Substitutions in a nanobody designed against a Gleimia hominis nucleotidyltransferase family protein

Target sequence: MTVLKDNGMYDPAVFGSSARQEDSDQSDLDIVVSTDKPLGFFSLAVVQEKLSNLVGVPVDLVYRQSLLPDVSKQIEQESIAI

Starting nanobody (VHH) sequence: QVQLVESGGGVVQAGGSLRLSCAASGSTSNIKLTAWYRQAPGNVRRLVAAIETRDGTANYEDSVRGRFTISRDNAENTVSLQMNSLKPEDTAIYYCNVIQWDPARGYPKSSWGQGTQVTVSS

Computed backbone of the complex, before any changes:
């Protein structure tokens, strides 16, 4: 996905309520990504905006590197690669 | 939970100025980024300006650079958007957003305010 690549992000996966098929019409789409560089929250916000516009629903973007170990394990068990 | 309340919207003539404020209350620790977005009728919500909590770095959408200034008042737990030289195309609902570390979720999440209307008449 060009938006992610241009911002140094890779290996996107959907998790949370959308991955479990529990979401409503107005639920955010939760996406986790990896990055090779130190995390910046402005970059997260920019990519969230671009992805939201592309997919037509709000996107909540999360770095794998920001996850606590227990949370990371849970997310990887439920996530669906895209 | 953090609660965000926007204020300062209104109707102004082109060339005028407005100052929006976003007051954060509740669980306000661990806010990493505060941003203003806007949504014009029939359009998607777009990022306008953001300020990072760590170092105060501010970033702007190209169309507002030089006209809008985002600033943070740490003592009041508020973030403001000073909007100068307003144009009719700046007409939109303006939303405050934060990205915050949420211990209950174990990862960062977005929270949104209710929005404040800005209308710029020619």
């Amino acid at each position: 996905m060009t938006v992610l690549k241009d911002n140094g992000m890779y290996d996107p996966a959907v998790f949370g309520s959308s991955a479990r098929q529990e979401d409503s019409d107005q639920s955010d789409l939760d996406i986790v990504v990896s990055t090779d560089k130190p995390l910046g929250f402005f970059s997260l916000a920019v990519v969230q905006e671009k992805l939201s516009n592309l997919v037509g629903v709000p996107v909540d973007l999360v770095y794998r590197q920001s996850l606590l170990p227990d949370v990371s394990k849970q997310i990887e068990q439920e996530s669906i690669a895209i | 939970q953090v609660q965000l309340v926007e204020s300062g919207g209104g109707v102004v003539q082109a060339g005028g100025s407005l100052r929006l404020s976003c007051a954060a209350s509740g669980s306000t620790s661990n806010i990493k980024l505060t941003a203003w977005y806007r949504q014009a009728p029939g359009n998607v919500r777009r990022l306008v300006a953001a300020i990072e909590t760590r170092d105060g770095t501010a970033n702007y959408e190209d169309s507002v650079r030089g006209r809008f200034t985002i600033s943070r008042d740490n003592a009041e737990n508020t973030v403001s958007l000073q909007m100068n030289s307003l144009k009719p195309e700046d007409t939109a609902i303006y939303y405050c957003n934060v990205i915050q570390w949420d211990p209950a979720r174990g990862y960062p999440k977005s929270s949104w305010g209710q929005g404040t209307q800005v209308t710029v008449s020619s």

The site on the target, a nucleotidyltransferase family protein from Gleimia hominis, included a hydrophobic helical face (Phe41, Phe42, Ala45, Val46) and a second nonpolar patch (Phe15, Val62, Leu67, Val71, Ile75). Its polar residues included Asp30, Gln48, Glu49, Asn53 and Asp60. Both chains are numbered sequentially, without an antibody scheme. All structures and changes in binding were computed from modelled interfaces, not measured. Each candidate was made from and compared with the reference, the best design so far, initially the starting nanobody.

The first candidate changed Ser110 to Ala in CDR3, where the serine grazed target Gln48 and Asp60. Predicted affinity decreased. The complex could not be modelled reliably, but the lost hydroxyl may have suited these polar neighbours.

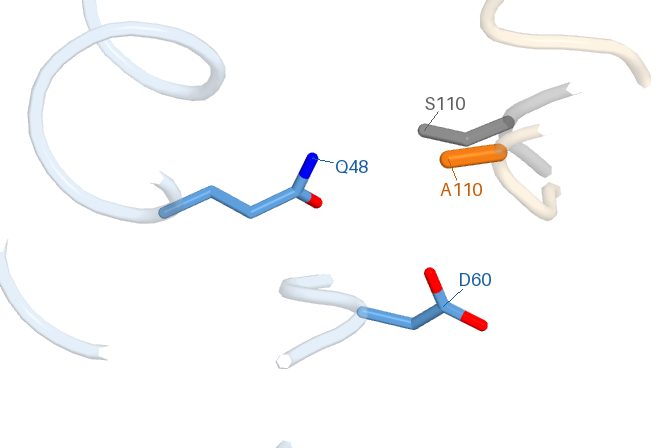
Ser110 to Ala near target Gln48 and Asp60, with the old side chain gray, the new one orange and target residues blue. Only one of the repeated predictions is pictured each time, with dashes for its possible hydrogen bonds; the discussion ignores those that don't recur across predictions.

In CDR2, Glu52 to Asn replaced a residue in marginal contact with target Phe42. The substitution was predicted to destabilize the complex severely, and no dependable binding arrangement emerged. So faint a contact did not explain so large a loss.

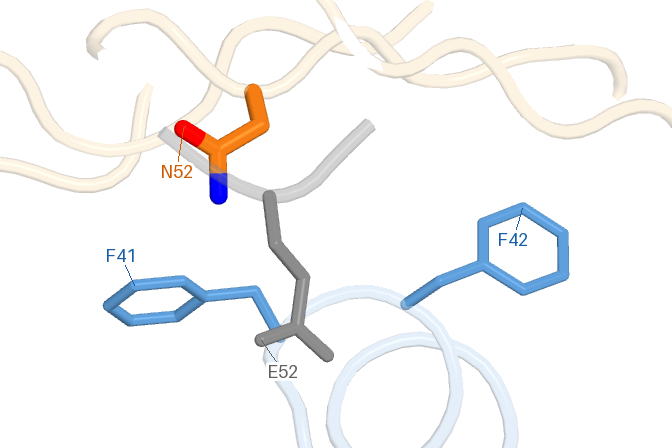
Glu52 to Asn, with target Phe41 and Phe42.

Ser110 to Thr added a methyl group to the side chain bordering target Gln48 and Asp60. Predicted affinity was essentially unchanged, and the reference stood. Thr110 hydrogen-bonded to Gln48, binder Tyr37 packed against target Glu49 and hydrogen-bonded to the Ala45 backbone, and the backbone of binder Arg45 bonded to target Asn53. These contacts brought no net gain, although the contrast with alanine suggested that the hydroxyl mattered.

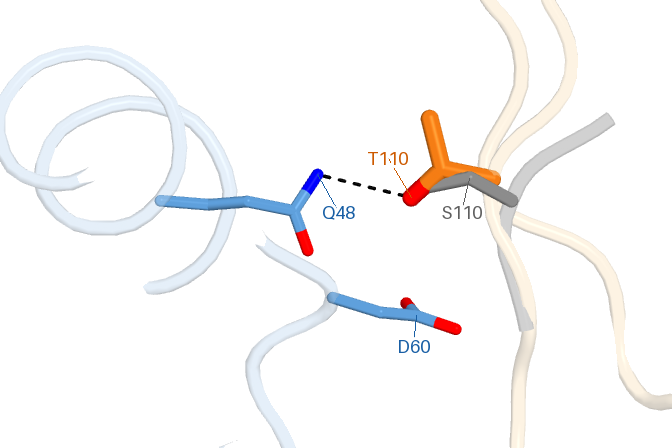
Ser110 to Thr, with target Gln48 and Asp60.

Ile99 to Leu altered a CDR3 residue resting on target Phe41. It was predicted to be tolerated, without benefit, and was not kept. Leucine, similar in size and hydrophobicity, preserved the contact, while binder Pro108 lost its own with Phe41.

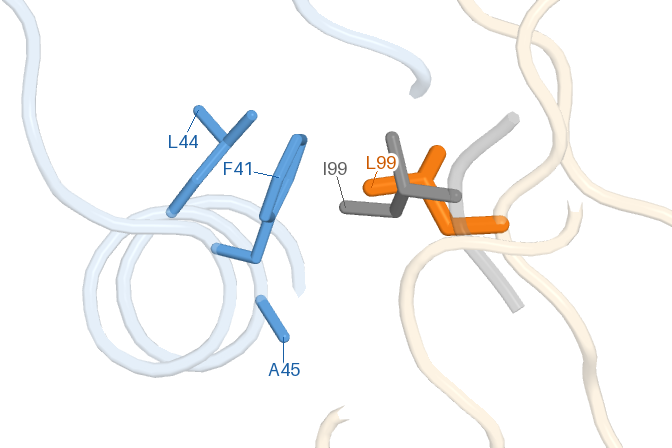
Ile99 to Leu, with target Phe41, Leu44 and Ala45.

The next candidate changed Tyr107 to Asp in CDR3, where the tyrosine lay against target Phe15, Val62, Leu67, Val71 and Ile75. Predicted affinity decreased sharply, and the nanobody could not be placed with confidence. A short, charged side chain would probably leave this patch uncovered and be costly to bury.

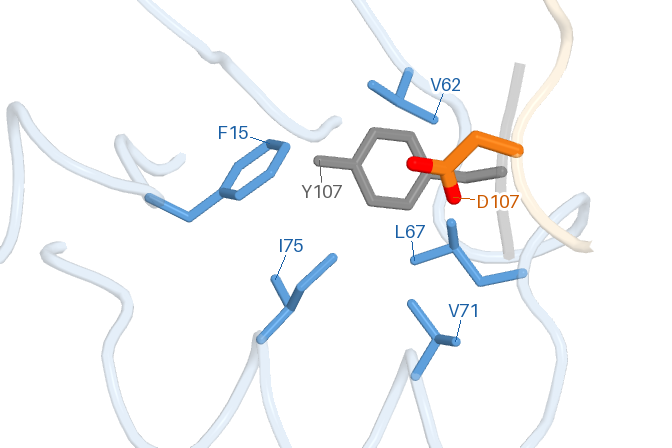
Tyr107 to Asp, with target Phe15, Val62, Leu67, Val71 and Ile75.

In CDR1, Lys32 to Ile replaced a residue packed against target Phe41. This was predicted to be damaging, and the new contacts were uncertain. Lysine's long, flexible hydrocarbon stem may lie along an aromatic ring in a way that the shorter, branched isoleucine cannot.

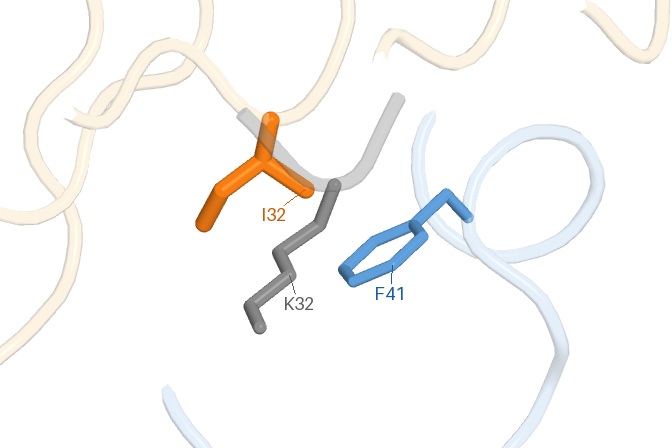
Lys32 to Ile, with target Phe41.

Ala50 to Lys lengthened a CDR2 side chain that sat against target Phe42. The substitution was predicted to be strongly damaging and yielded no reliable model. The space beside Phe42 was probably too tight and too nonpolar for a long, charged residue.

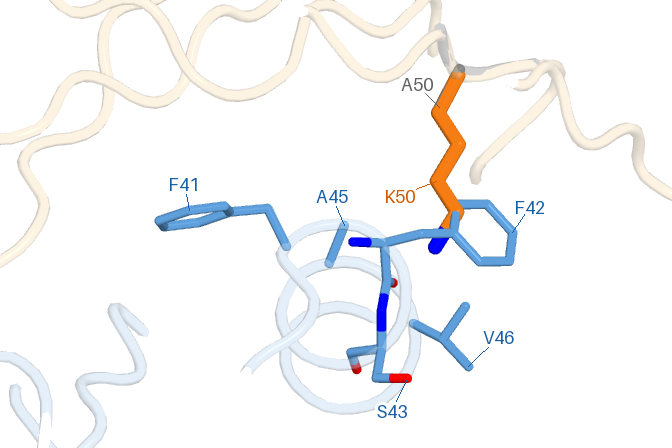
Ala50 to Lys laid onto the reference pose, with target Phe41, Phe42, Ser43, Ala45 and Val46.

Leu33 to Tyr changed a CDR1 residue that touched both Phe41 and Phe42 of the target. It was predicted to destabilize the complex. The resulting geometry was uncertain, but a larger, rigid ring with a polar tip may fit these phenylalanines less well than leucine.

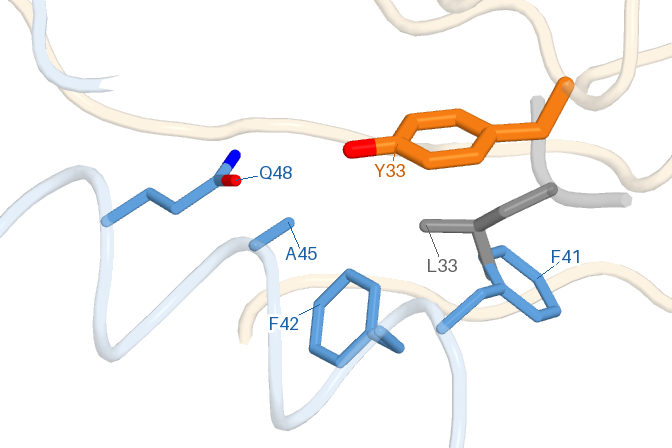
Leu33 to Tyr, with target Phe41, Phe42, Ala45 and Gln48.

Tyr107 to Leu put an aliphatic residue in place of the ring covering the target patch around Phe15 and Val62. Predicted affinity decreased, though less than with aspartate, and the binding mode was unresolved. Together, these substitutions suggested that hydrophobicity helped here but could not replace tyrosine's reach and shape.

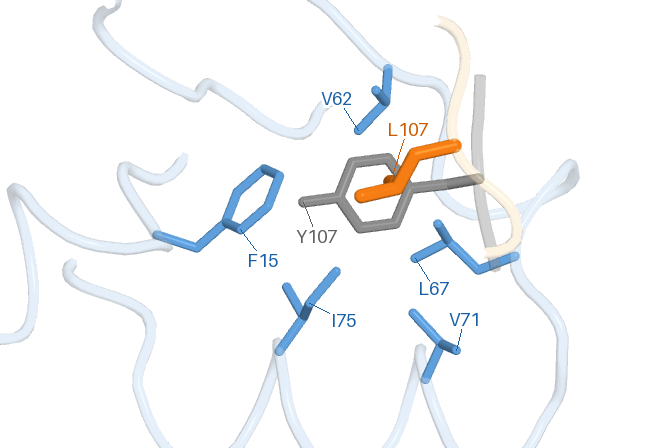
Tyr107 to Leu, with target Phe15, Val62, Leu67, Val71 and Ile75.

Ile99 to Thr made the residue on target Phe41 smaller and more polar. Predicted affinity held about level, so isoleucine stayed. Threonine still met Phe41, and the position appeared to accept varied side chains of moderate size.

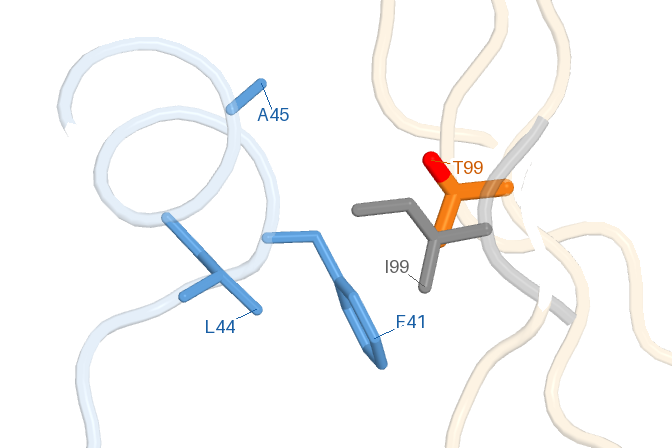
Ile99 to Thr, with target Phe41, Leu44 and Ala45.

Gly106 to Leu added a side chain where CDR3 skimmed target Ser66, Leu67, Leu68 and Val71. The change was predicted to be damaging, with no trustworthy placement of the nanobody. Leucine may have crowded the target or disfavoured a loop conformation open to glycine.

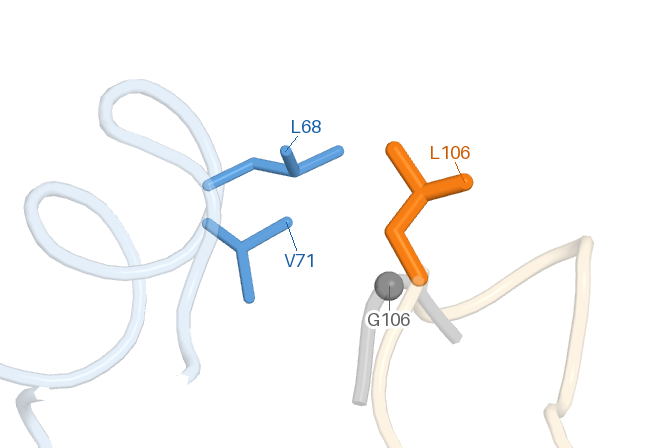
Gly106 to Leu, with target Leu68 and Val71.

Gly56 to Asp introduced a charge at a CDR2 position without persistent target contact. It was predicted to be tolerated but no better, leaving the starting design as the reference. Aspartate also made no lasting contact, which probably explained the neutral result.

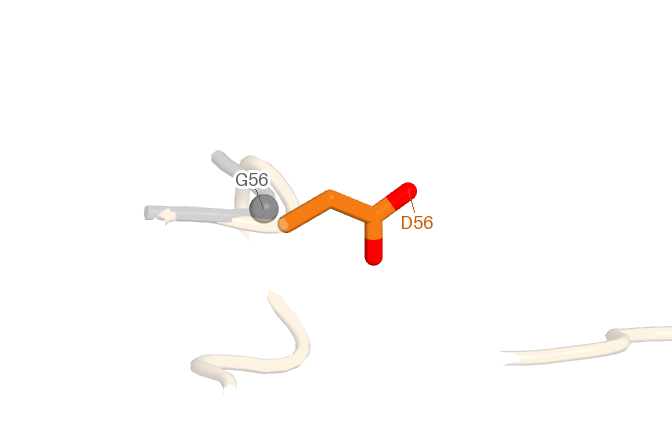
Gly56 to Asp, with no target residue close enough to draw.

In CDR3, Trp101 to Leu replaced a large aromatic residue lying on target Leu68. The substitution was predicted to stabilize the complex, and this candidate became the reference. Leu101 had no steady target contact, and binder Tyr107 lost its contact with Ile75. However, binder Lys109 gained a salt bridge to target Asp30, and the Ser110 backbone hydrogen-bonded to target Asp60. Removing the bulky ring may have let the loop settle toward these acidic residues.

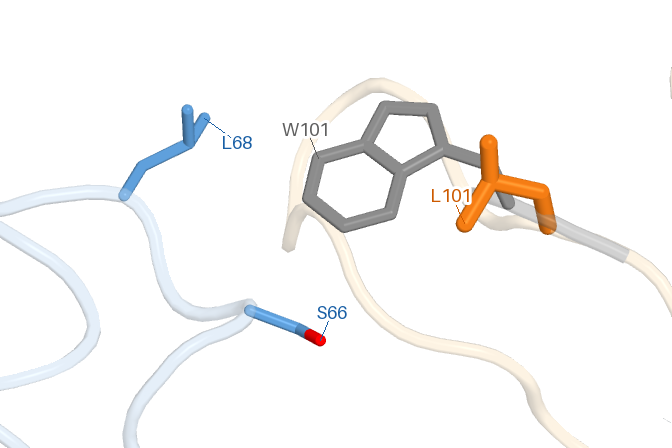
Trp101 to Leu, with target Ser66 and Leu68.

On that background, Pro108 to Leu changed a CDR3 residue in contact with target Phe41. Predicted affinity increased, and the substitution was carried forward. Leu108 retained the Phe41 contact while binder Ile99 lost it, and the Gly106 backbone gained a hydrogen bond to target Ser66. Leucine may have covered the ring better, or removing proline's constraint may have let the loop adjust.

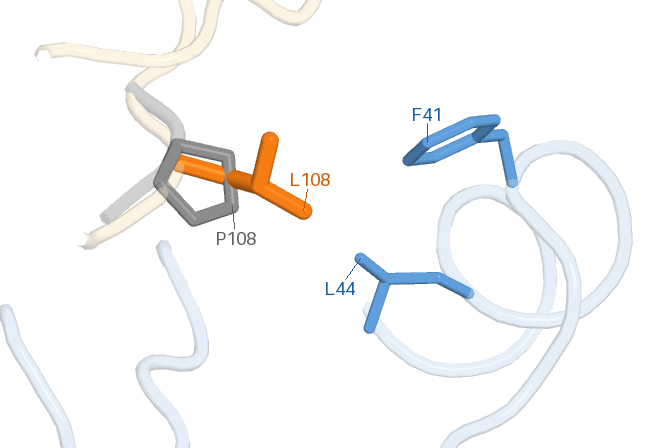
Pro108 to Leu, with target Phe41 and Leu44.

Glu52 to Arg reversed the charge of a residue that now lightly brushed target Phe41 and Phe42. It was predicted to destabilize the complex and was not retained. Arg52 packed against Phe42, but binder Leu47 lost its contact with that ring. Since asparagine also fared poorly, glutamate's negative charge may have mattered, although no charged partner was evident on the target.

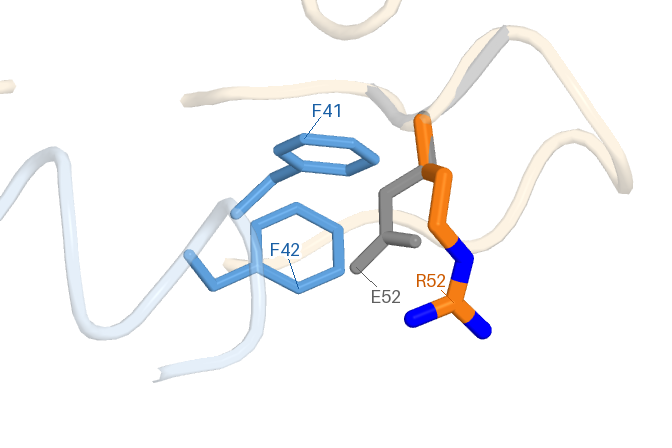
Glu52 to Arg, with target Phe41 and Phe42.

Gln100 to Phe altered a CDR3 residue that had no consistent contact with the target. This was predicted to be advantageous, and Phe100 joined Leu101 and Leu108 in the reference. The new ring made no steady contact either, while binder Arg105 lost its packing on target Val71 and the bond from Gly106 to target Ser66 disappeared. The contacts did not explain the gain, though an effect on loop shape was possible.

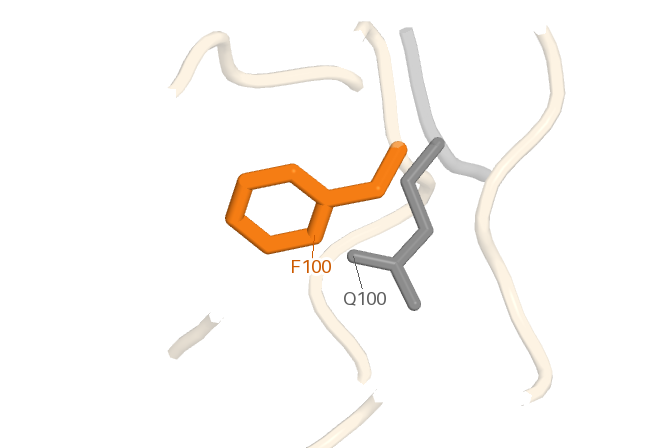
Gln100 to Phe, with no target residue close enough to draw.

Ser110 to Thr was then tested in this reference, where the serine hydrogen-bonded to target Asp60 through both backbone and side chain. Predicted affinity stayed about the same, and serine was retained. Threonine kept these bonds and also packed against Asp60, suggesting again that the hydroxyl was useful and the methyl group added little.

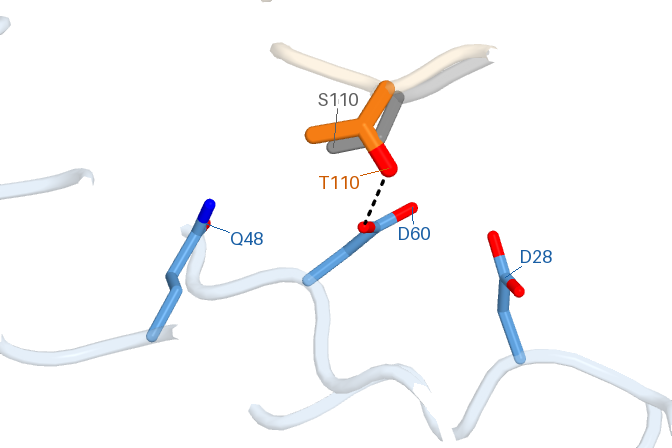
Ser110 to Thr, with target Asp28, Gln48 and Asp60.

The best design overall combined Gln100 to Phe, Trp101 to Leu and Pro108 to Leu, all in CDR3. Its interface was modelled with confidence, and its predicted affinity was far higher than that of the starting nanobody.

Final nanobody sequence: QVQLVESGGGVVQAGGSLRLSCAASGSTSNIKLTAWYRQAPGNVRRLVAAIETRDGTANYEDSVRGRFTISRDNAENTVSLQMNSLKPEDTAIYYCNVIFLDPARGYLKSSWGQGTQVTVSS

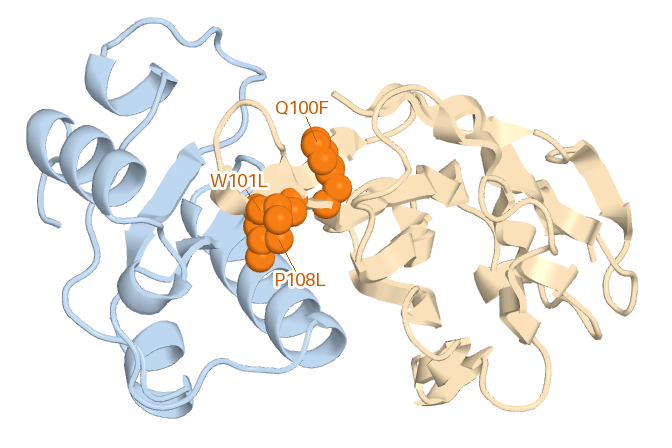
The final complex, with the target pale blue, the binder pale orange and the substituted Phe100, Leu101 and Leu108 as orange spheres.

Overall, the predictions favored close nonpolar packing around the target's helical phenylalanines, with binder Lys32, Leu33 and Leu108 on Phe41, and Leu33, Leu47, Asn59 and a small Ala50 on Phe42. They favored an aromatic Tyr107 over target Phe15, Val62 and Ile75. At the acidic edge, the best model had a positive Lys109 pairing with target Asp30 and Asp60, and a hydroxyl at position 110 bonding to Asp60. Framework residues Tyr37 and Leu47 met target Glu49, and Val44 met target Asn53. Without steady contacts of their own, binder Phe100 and Leu101 were preferred to the original residues, while positions 56 and 99 tolerated the substitutions tried. The predictions argued most strongly against lysine at binder position 50, asparagine at 52 and aspartate at 107. They also disfavored isoleucine at 32, tyrosine at 33, arginine at 52, leucine at 106 or 107, and alanine at 110.